# Side-chain swaps in a nanobody against a DUF6573 protein

The target, a DUF6573 family protein from Desulfovibrio: MKDEQFEYIHVYSRRKALEDGVLVDVSEQARQTGFKVPVAVSQALYAGYIAPDEELLKDGQSVEGRLHDLLTMVQAAAVKRWDGSRVEFDCIFLMRPRIIEKVRCVATIGPGDNGEAVLTVFMPLDE

The starting nanobody: QVQLVESGGGLVQAGGSLRLSCAASERNFRTYNMGWFRQAPGKEREFVAAIDAIDGSTDYADSVKGRFTISRDNNKNTISLQMNSLKPEDTAVYYCAAANFVLDIRNERNIKHWGQGTQVTVSS

Here is the predicted structure of the unmutated complex.
């Protein structure tokens, strides 16, 4: 039987990417922030910077707070600099051991599986 | 510089009607959710109506539902607000507003462009 992960590289829908965790759906919090379209974050960006490790949790960091910071930056970029389908911006995260990291992020708008407008946020290496 | 220019304001008696128009100079007009806000003297600016860039769906503040109708003409780069059954409480400066289609125009921080406003005065 073929490796399903290898196979999806060729015919990979957004629905399947979300089911597999390659994309993480953040649409509910995005709607609360002010977005009208579905929003997803790449697994690499989410695992690396949105989901706090145990030590960061003890310091009061949260998925909700870090995701809010990311989505607010996308919102600001969409207001000021959105020129069509793509914008790049920097987001700042507190990391361990108490180091502030500036992360270059990309937001793109494209068609979802049914042709609807969807927004994806990722890092340049994820392209 | 992008311009939104409102017109059609004026003085009208209660129960009357006015039609506001907003002309946009932006080549990417089709990519904007468009809407109207208003600000009465001494009050904060408030959302009135919006029309979605993609599917044309409309949204209205509760205070104007059933009386106001927003419409859009992508060929002329305009939106309009038909205001019927006007009340003294509708007296305000009315502003045209534009936001990127991915953003909810009801949130004022999402507004990229504002018009200069047109005065609507409803006498009792």
């Amino acid at each position: 039987m073929k490796d399903e992960q290898f196979e999806y590289i060729h015919v990979y829908s957004r629905r399947k990417a979300l089911e597999d965790g390659v994309l993480v759906d953040v649409s509910e919090q995005a709607r609360q922030t002010g977005f009208k379209v579905p929003v997803a974050v790449s697994q690499a960006l989410y695992a690396g910077y949105i989901a706090p490790d145990e030590e960061l949790l003890k310091d009061g960091q949260s998925v909700e707070g870090r995701l809010h910071d990311l989505l607010t930056m996308v919102q600001a970029a969409a207001v000021k600099r959105w020129d069509g389908s793509r914008v790049e911006f920097d987001c700042i995260f507190l990391m361990r051991p108490r180091i502030i990291e500036k992360v270059r992020c990309v937001a793109t708008i494209g068609p979802g599986d049914n042709g609807e407008a969807v927004l994806t946020v990722f890092m340049p290496l994820d392209e | 510089q992008v311009q939104l220019v409102e017109s059609g304001g004026g003085l009208v008696q209660a129960g009357g009607s006015l039609r506001l128009s907003c002309a946009a100079s932006e080549r990417n007009f089709r990519t904007y959710n468009m809407g109207w806000f208003r600000q009465a003297p001494g009050k904060e600016r408030e959302f009135v109506a919006a029309i979605d860039a993609i599917d044309g769906s409309t949204d209205y503040a509760d205070s104007v539902k059933g009386r106001f109708t927003i419409s859009r003409d992508n060929n002329k780069n305009t939106i309009s607000l038909q205001m019927n059954s006007l009340k003294p409480e509708d007296t305000a400066v009315y502003y045209c507003a534009a936001a990127n289609f991915v953003l909810d125009i009801r949130n004022e921080r999402n507004i990229k462009h504002w018009g200069q406003g047109t005065q609507v005065t409803v006498s009792s």

The target's site spans helices (including Thr33, Gln75, Ala78 and Val79), loops (Gly34 to Val37, Trp82 to Ser85) and strands (Ile109, Ala117, Leu119). Numbering is sequential along each chain, not by antibody convention.

All structures and outcomes here are model predictions, unverified by experiment. Swaps are in the binder, and each mutant is built on and compared with the baseline, the best design so far.

## Val102Tyr + Leu103Gln + Asp104Trp

Is this mutant predicted to bind more tightly or more loosely? Far more loosely, with no reliable pose. In the baseline's CDR3, Val102 packs against target Phe35, Val37, Ile109 and Leu119, and Leu103 against target Phe35, Gln75 and Ala78. Binder Val102 and Asp104 also form backbone hydrogen bonds with target Lys36 and Gly34, respectively. Added bulk and polarity probably disrupt this fit.

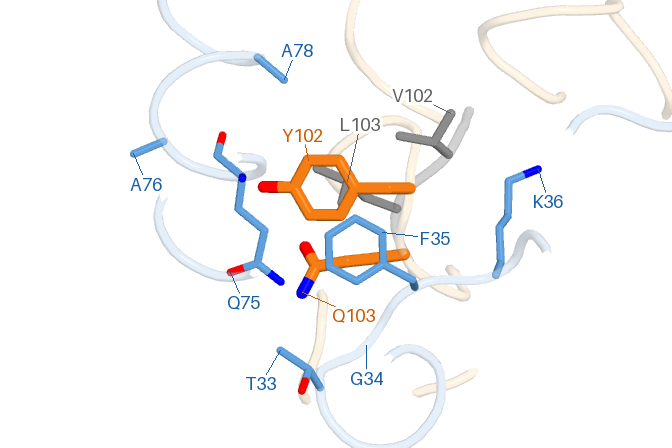
Val102Tyr and Leu103Gln near target Phe35, Lys36 and Ala78, with old side chains gray, new ones orange and target residues blue. Dashes in these pictures mark polar contacts in a single prediction; some don't hold up in repeat predictions, and the text doesn't count them.

## Leu103Asp + Asn110Asp

Should we expect binding to change? Yes, greatly for the worse, and no dependable pose emerges. Binder Asn110 had hydrogen-bonded to target Gln75 and the Gly34 backbone. Aspartate lacks its donor group, and at 103 would bring charge into a greasy contact.

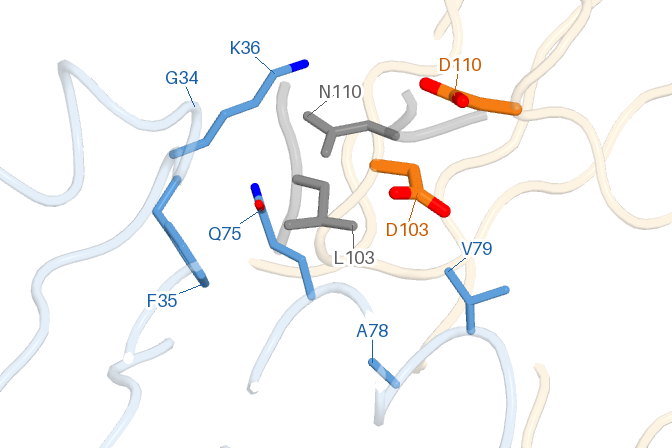
Leu103Asp and Asn110Asp near target Gly34, Phe35 and Gln75.

## Val102Ile + Leu103Asp + Ile111Phe

Is affinity likely to rise or fall? Likely to fall sharply, with the pose unresolved. Binder Ile111 only grazed target Val79. The recurring aspartate at 103 is suspect, though not isolated.

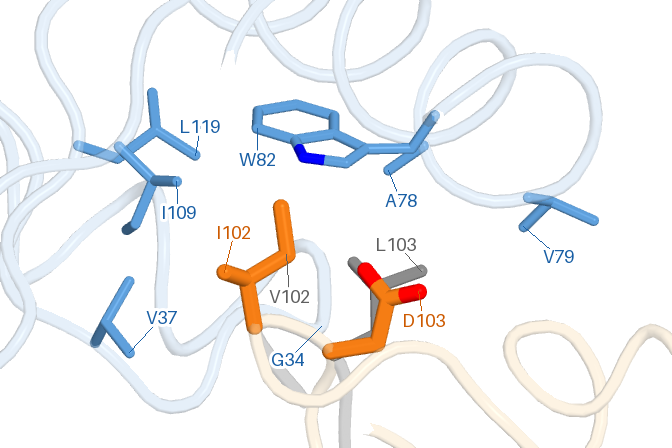
Val102Ile and Leu103Asp, laid onto the earlier pose, near target Val37, Ala78 and Trp82.

## Asp52Asn + Leu103Val

What is the predicted consequence for binding? A large reduction, without a trustworthy pose. Asparagine cannot keep the salt bridge from CDR2's Asp52 to target Lys36, and valine may be too short to replace leucine.

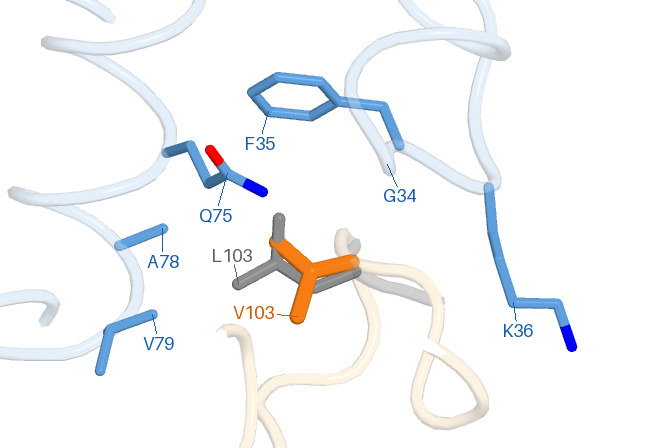
Leu103Val, laid onto the earlier pose, near target Phe35, Gln75 and Ala78.

## Asn33Tyr + Asp104Glu

Is this pair predicted to harm or help? To harm greatly, leaving placement uncertain. Binder Asp104 rested against target Lys36, which CDR1's Asn33 brushed. Larger replacements may crowd that lysine.

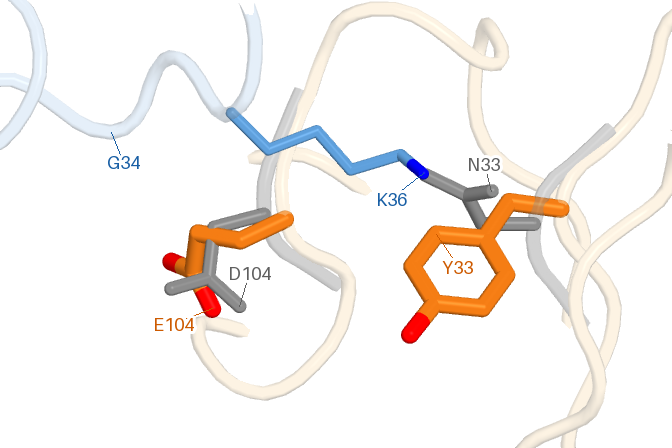
Asp104Glu and Asn33Tyr near target Gly34 and Lys36.

## Phe101Val + Asn110His

Do these swaps affect modelled binding? Yes, they weaken it. Binder Val101 still meets target Ile109, but His110 merely leans on target Gly34. Losing asparagine's hydrogen bonds may outweigh the gains, which include a salt bridge from binder Lys112 to target Asp83.

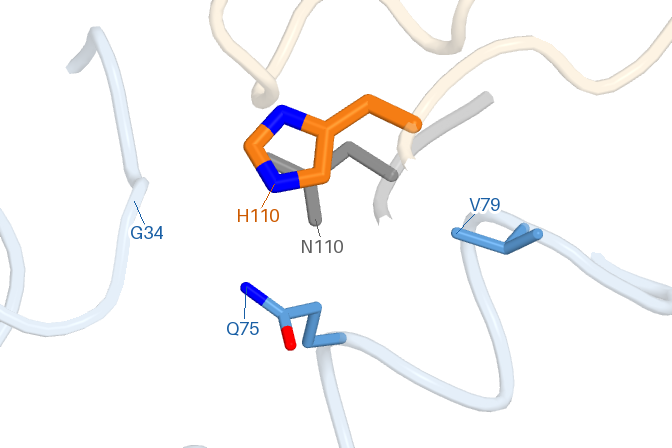
Asn110His near target Gly34 and Gln75.

## Val102Pro + Asn107His

Is predicted binding tighter or looser? Neither; it roughly matches the baseline, which stays. Binder Pro102 keeps the backbone bond to target Lys36 but trades valine's packing for target Trp82. Binder His107 settles against target Gly34, which asparagine only skimmed. Gains and losses may cancel.

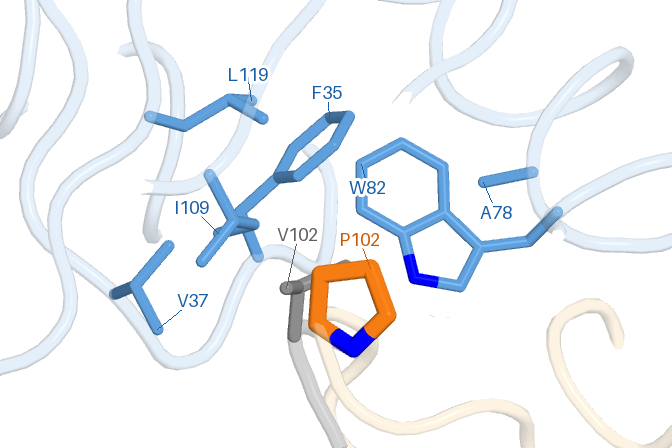
Val102Pro near target Phe35, Val37 and Trp82.

## Thr31Arg + Asn100His

Should we expect binding to stay intact or change? To change for the better, so both swaps carry forward. Binder His100 packs against target Ala78 and Trp82, which asparagine scarcely reached. Binder Arg31 brushes target Asp83, where threonine had no steady contact. Ring packing and charge attraction could both contribute.

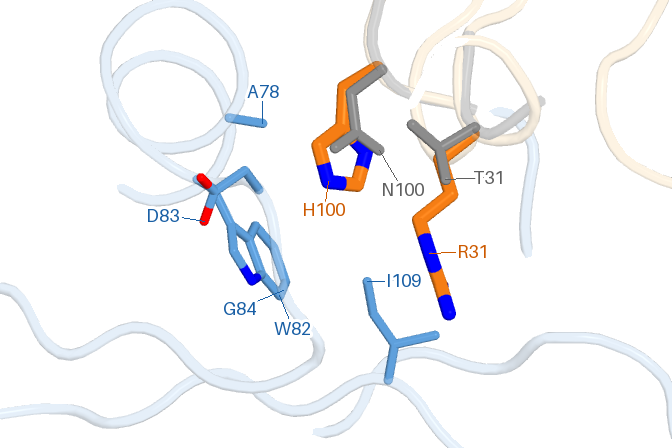
Asn100His and Thr31Arg near target Ala78, Trp82 and Asp83.

## Asp52Tyr + Val102Met

Is this mutant likely to gain or lose affinity? Likely to lose it. Binder Met102 adds target Ala78, Trp82 and Leu119 to its contacts, but binder His100 loses Ala78 and Leu103 loses Gln75. Tyrosine touches target Lys36 without a salt bridge, a plausible cost.

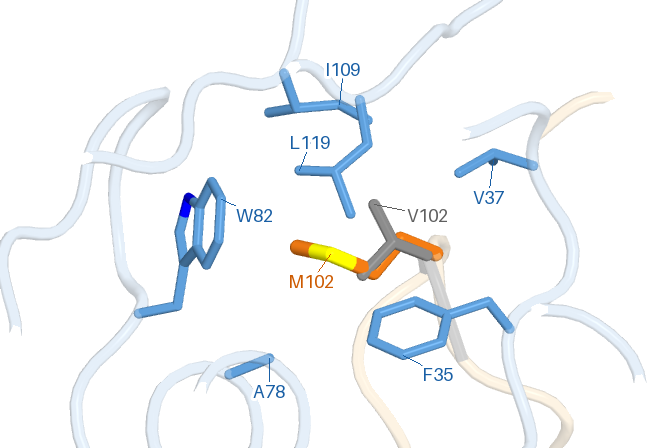
Val102Met near target Phe35, Trp82 and Leu119.

## Asn28Leu + Asn33Val + Arg109Val

What happens to computed binding? It is reduced. Binder positions 28 and 33 lose faint contacts with target Asp83 and Lys36, while 109 still skims target Gln75 and Val79. Binder Asp52 loses its salt bridge, hinting that Asn33 supports it.

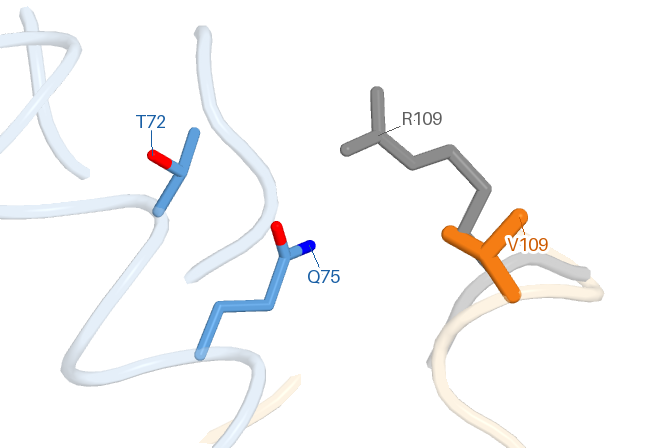
Arg109Val near target Thr72 and Gln75.

## Asn107Leu + Lys112Ala

Is this pair predicted to be harmful or helpful? Helpful, and both join the baseline. Binder Leu107 only grazes target Gly34, and Ala112 packs against target Val79 as lysine did. The benefit may be indirect: binder Val102 regains target Leu119, and the binder's Arg109 backbone hydrogen-bonds to target Gln75.

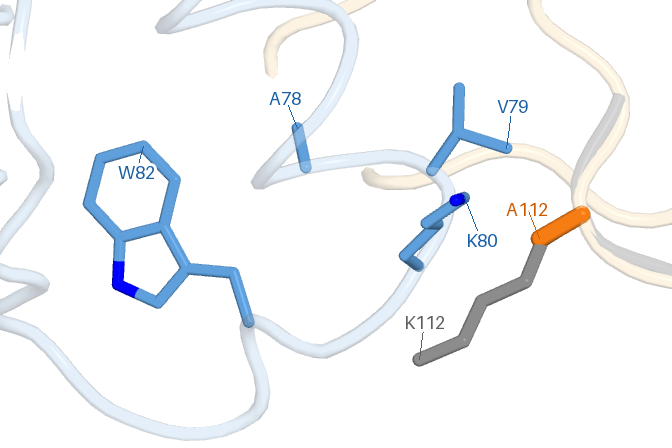
Lys112Ala near target Ala78, Val79 and Trp82.

## Leu103Ile + Leu107Lys + Asn110Ile

Do these swaps alter predicted binding? Yes, they weaken it. Binder Ile103 misses target Phe35, and Ile110 replaces hydrogen bonds to target Gly34 and Gln75 with simple packing. New contacts, including binder Lys107 against Gly34, apparently cannot compensate.

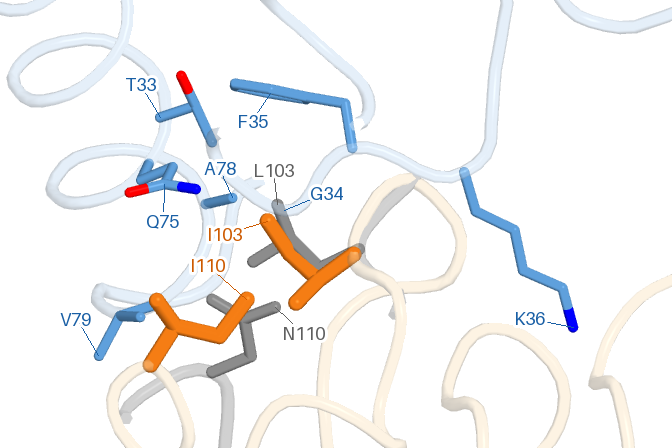
Leu103Ile and Asn110Ile near target Gly34, Phe35 and Gln75.

## Asn110Gln + Ala112Val

Is the modelled complex tighter or looser? Much looser. Glutamine keeps asparagine's hydrogen bonds and valine still meets target Val79, but binder Leu103 and Arg109 lose their hold on target Gln75. Extra bulk may displace the loop, though the contacts hardly explain so large a drop.

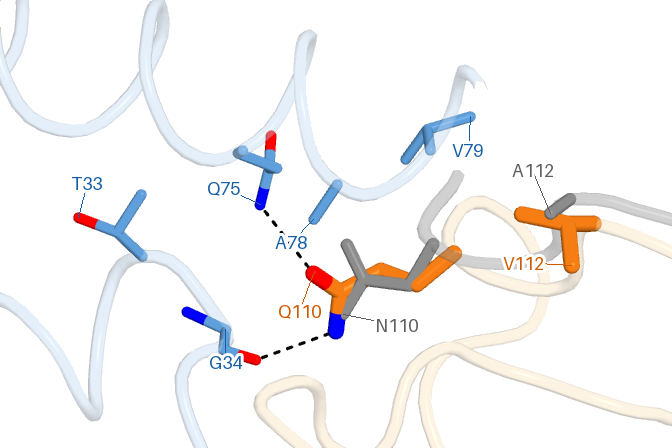
Asn110Gln and Ala112Val near target Gly34, Gln75 and Val79.

## Phe101Leu + Val102Ile + Ala112Ser

Should we expect a change in binding? Yes, for the better, and all three carry forward. Binder Ile102 keeps valine's contacts and adds target Ala78 and Trp82, while Ser112 hydrogen-bonds to the target's Val79 backbone. Binder Leu101 only brushes target Ile109, where phenylalanine packed. Fuller hydrophobic packing and the new bond probably help, suggesting that Val102Ile failed earlier because of its companions.

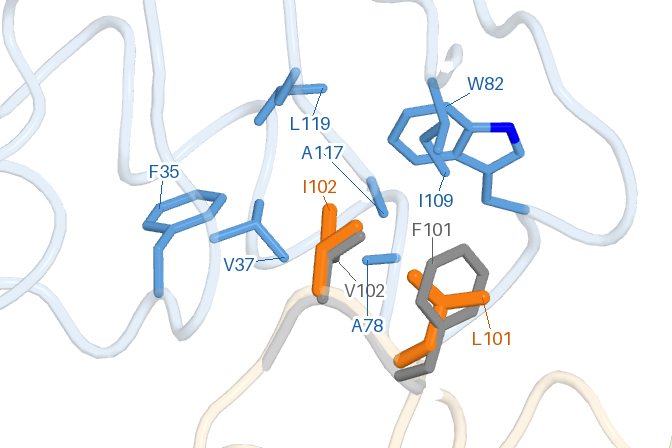
Val102Ile and Phe101Leu near target Phe35, Trp82 and Ile109.

## Asn33Phe + Ile54Met

Is affinity likely to be gained or lost? Probably lost. Binder Phe33 presses against target Lys36, and the Asp52 salt bridge disappears, as it did with valine at 33. In CDR2, methionine also gives up Ile54's packing against target Ala117.

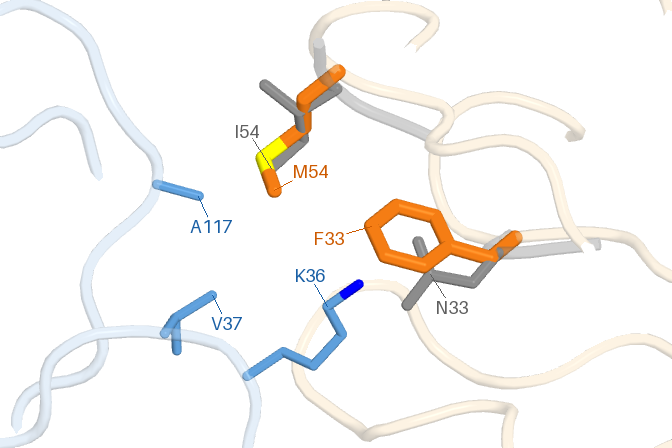
Asn33Phe and Ile54Met near target Lys36 and Ala117.

## Asp52His + Arg109Tyr + Ser112Ile

What is the predicted effect on binding? A large reduction. Binder Tyr109 keeps arginine's hydrogen bond to the target's Thr33 backbone but loses the bond to Gln75. Isoleucine cannot make serine's hydrogen bond, nor does histidine keep the salt bridge. Binder Asp59 pairs with target Lys36 instead, apparently to little avail.

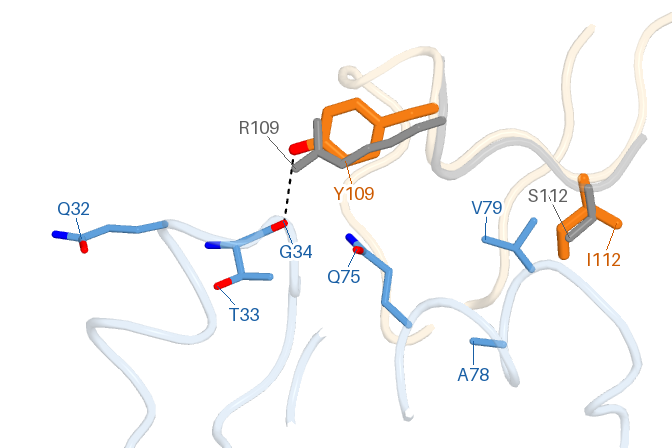
Arg109Tyr and Ser112Ile near target Thr33, Gln75 and Val79.

## Leu103Arg + Ser112Pro

Is this pair expected to harm or help? To harm severely, with no credible pose. Arginine would put charge beside target Phe35, while proline removes serine's hydroxyl and may distort CDR3.

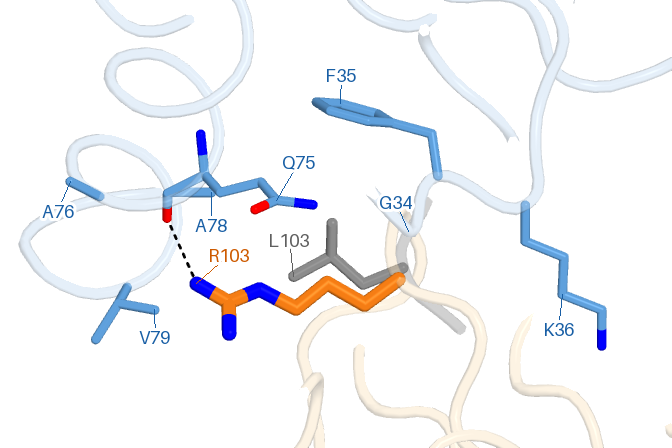
Leu103Arg near target Phe35, Gln75 and Ala78.

## Asp52Val + Ile54Leu + Leu103Phe

Do these swaps matter to computed binding? Yes, they weaken it greatly. The salt bridge goes, and binder Leu54 only skims target Ala117. Binder Phe103 adds target Val79 but may crowd its neighbours: binder Ile102 loses target Phe35, and His100 loses target Ala78.

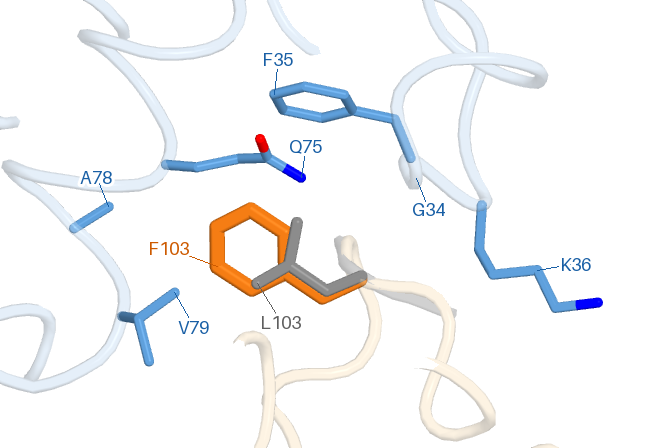
Leu103Phe near target Phe35, Ala78 and Val79.

## The final design

The best design carries Thr31Arg + Asn100His + Phe101Leu + Val102Ile + Asn107Leu + Lys112Ser. It is predicted to bind far better than the start, with a confidently modelled interface.

Its sequence: QVQLVESGGGLVQAGGSLRLSCAASERNFRRYNMGWFRQAPGKEREFVAAIDAIDGSTDYADSVKGRFTISRDNNKNTISLQMNSLKPEDTAVYYCAAAHLILDIRLERNISHWGQGTQVTVSS

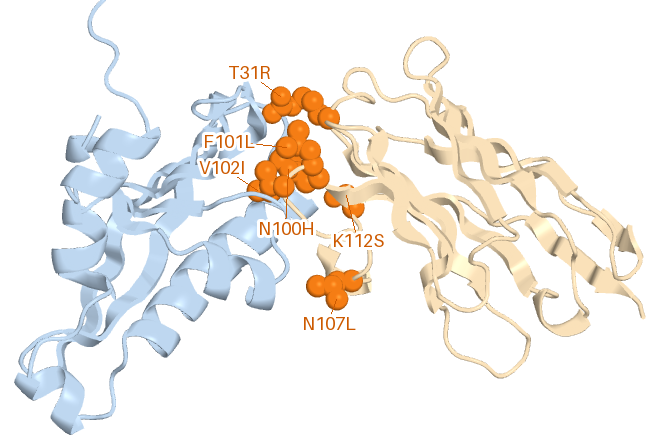
The final complex, with target pale blue, binder pale orange and side chains that differ from the start as orange spheres.

## What this target wants

Since swaps always came in groups, individual preferences are inferences. The predictions favor a hydrophobic CDR3 core, with isoleucine at binder 102 in the patch around target Phe35, Val37 and Trp82, leucine at 103, and histidine at 100 against target Ala78 and Trp82.

Around that core, they favor binder Asp104's backbone bond to target Gly34, binder Asn110 and Arg109 holding target Gln75 and the nearby backbone, and a small residue such as serine at 112. Outside CDR3, they favor binder Asp52 paired with target Lys36, Asn33 nearby, Ile54 against target Ala117, and Arg31 bonded to the target's Gly84 backbone.

They disfavor charge or altered shape at binder 103, larger residues at 104, and branched side chains or proline at 112. Every mutant replacing binder Asn33, Asp52, Leu103 or Asn110 is predicted to bind worse than its baseline.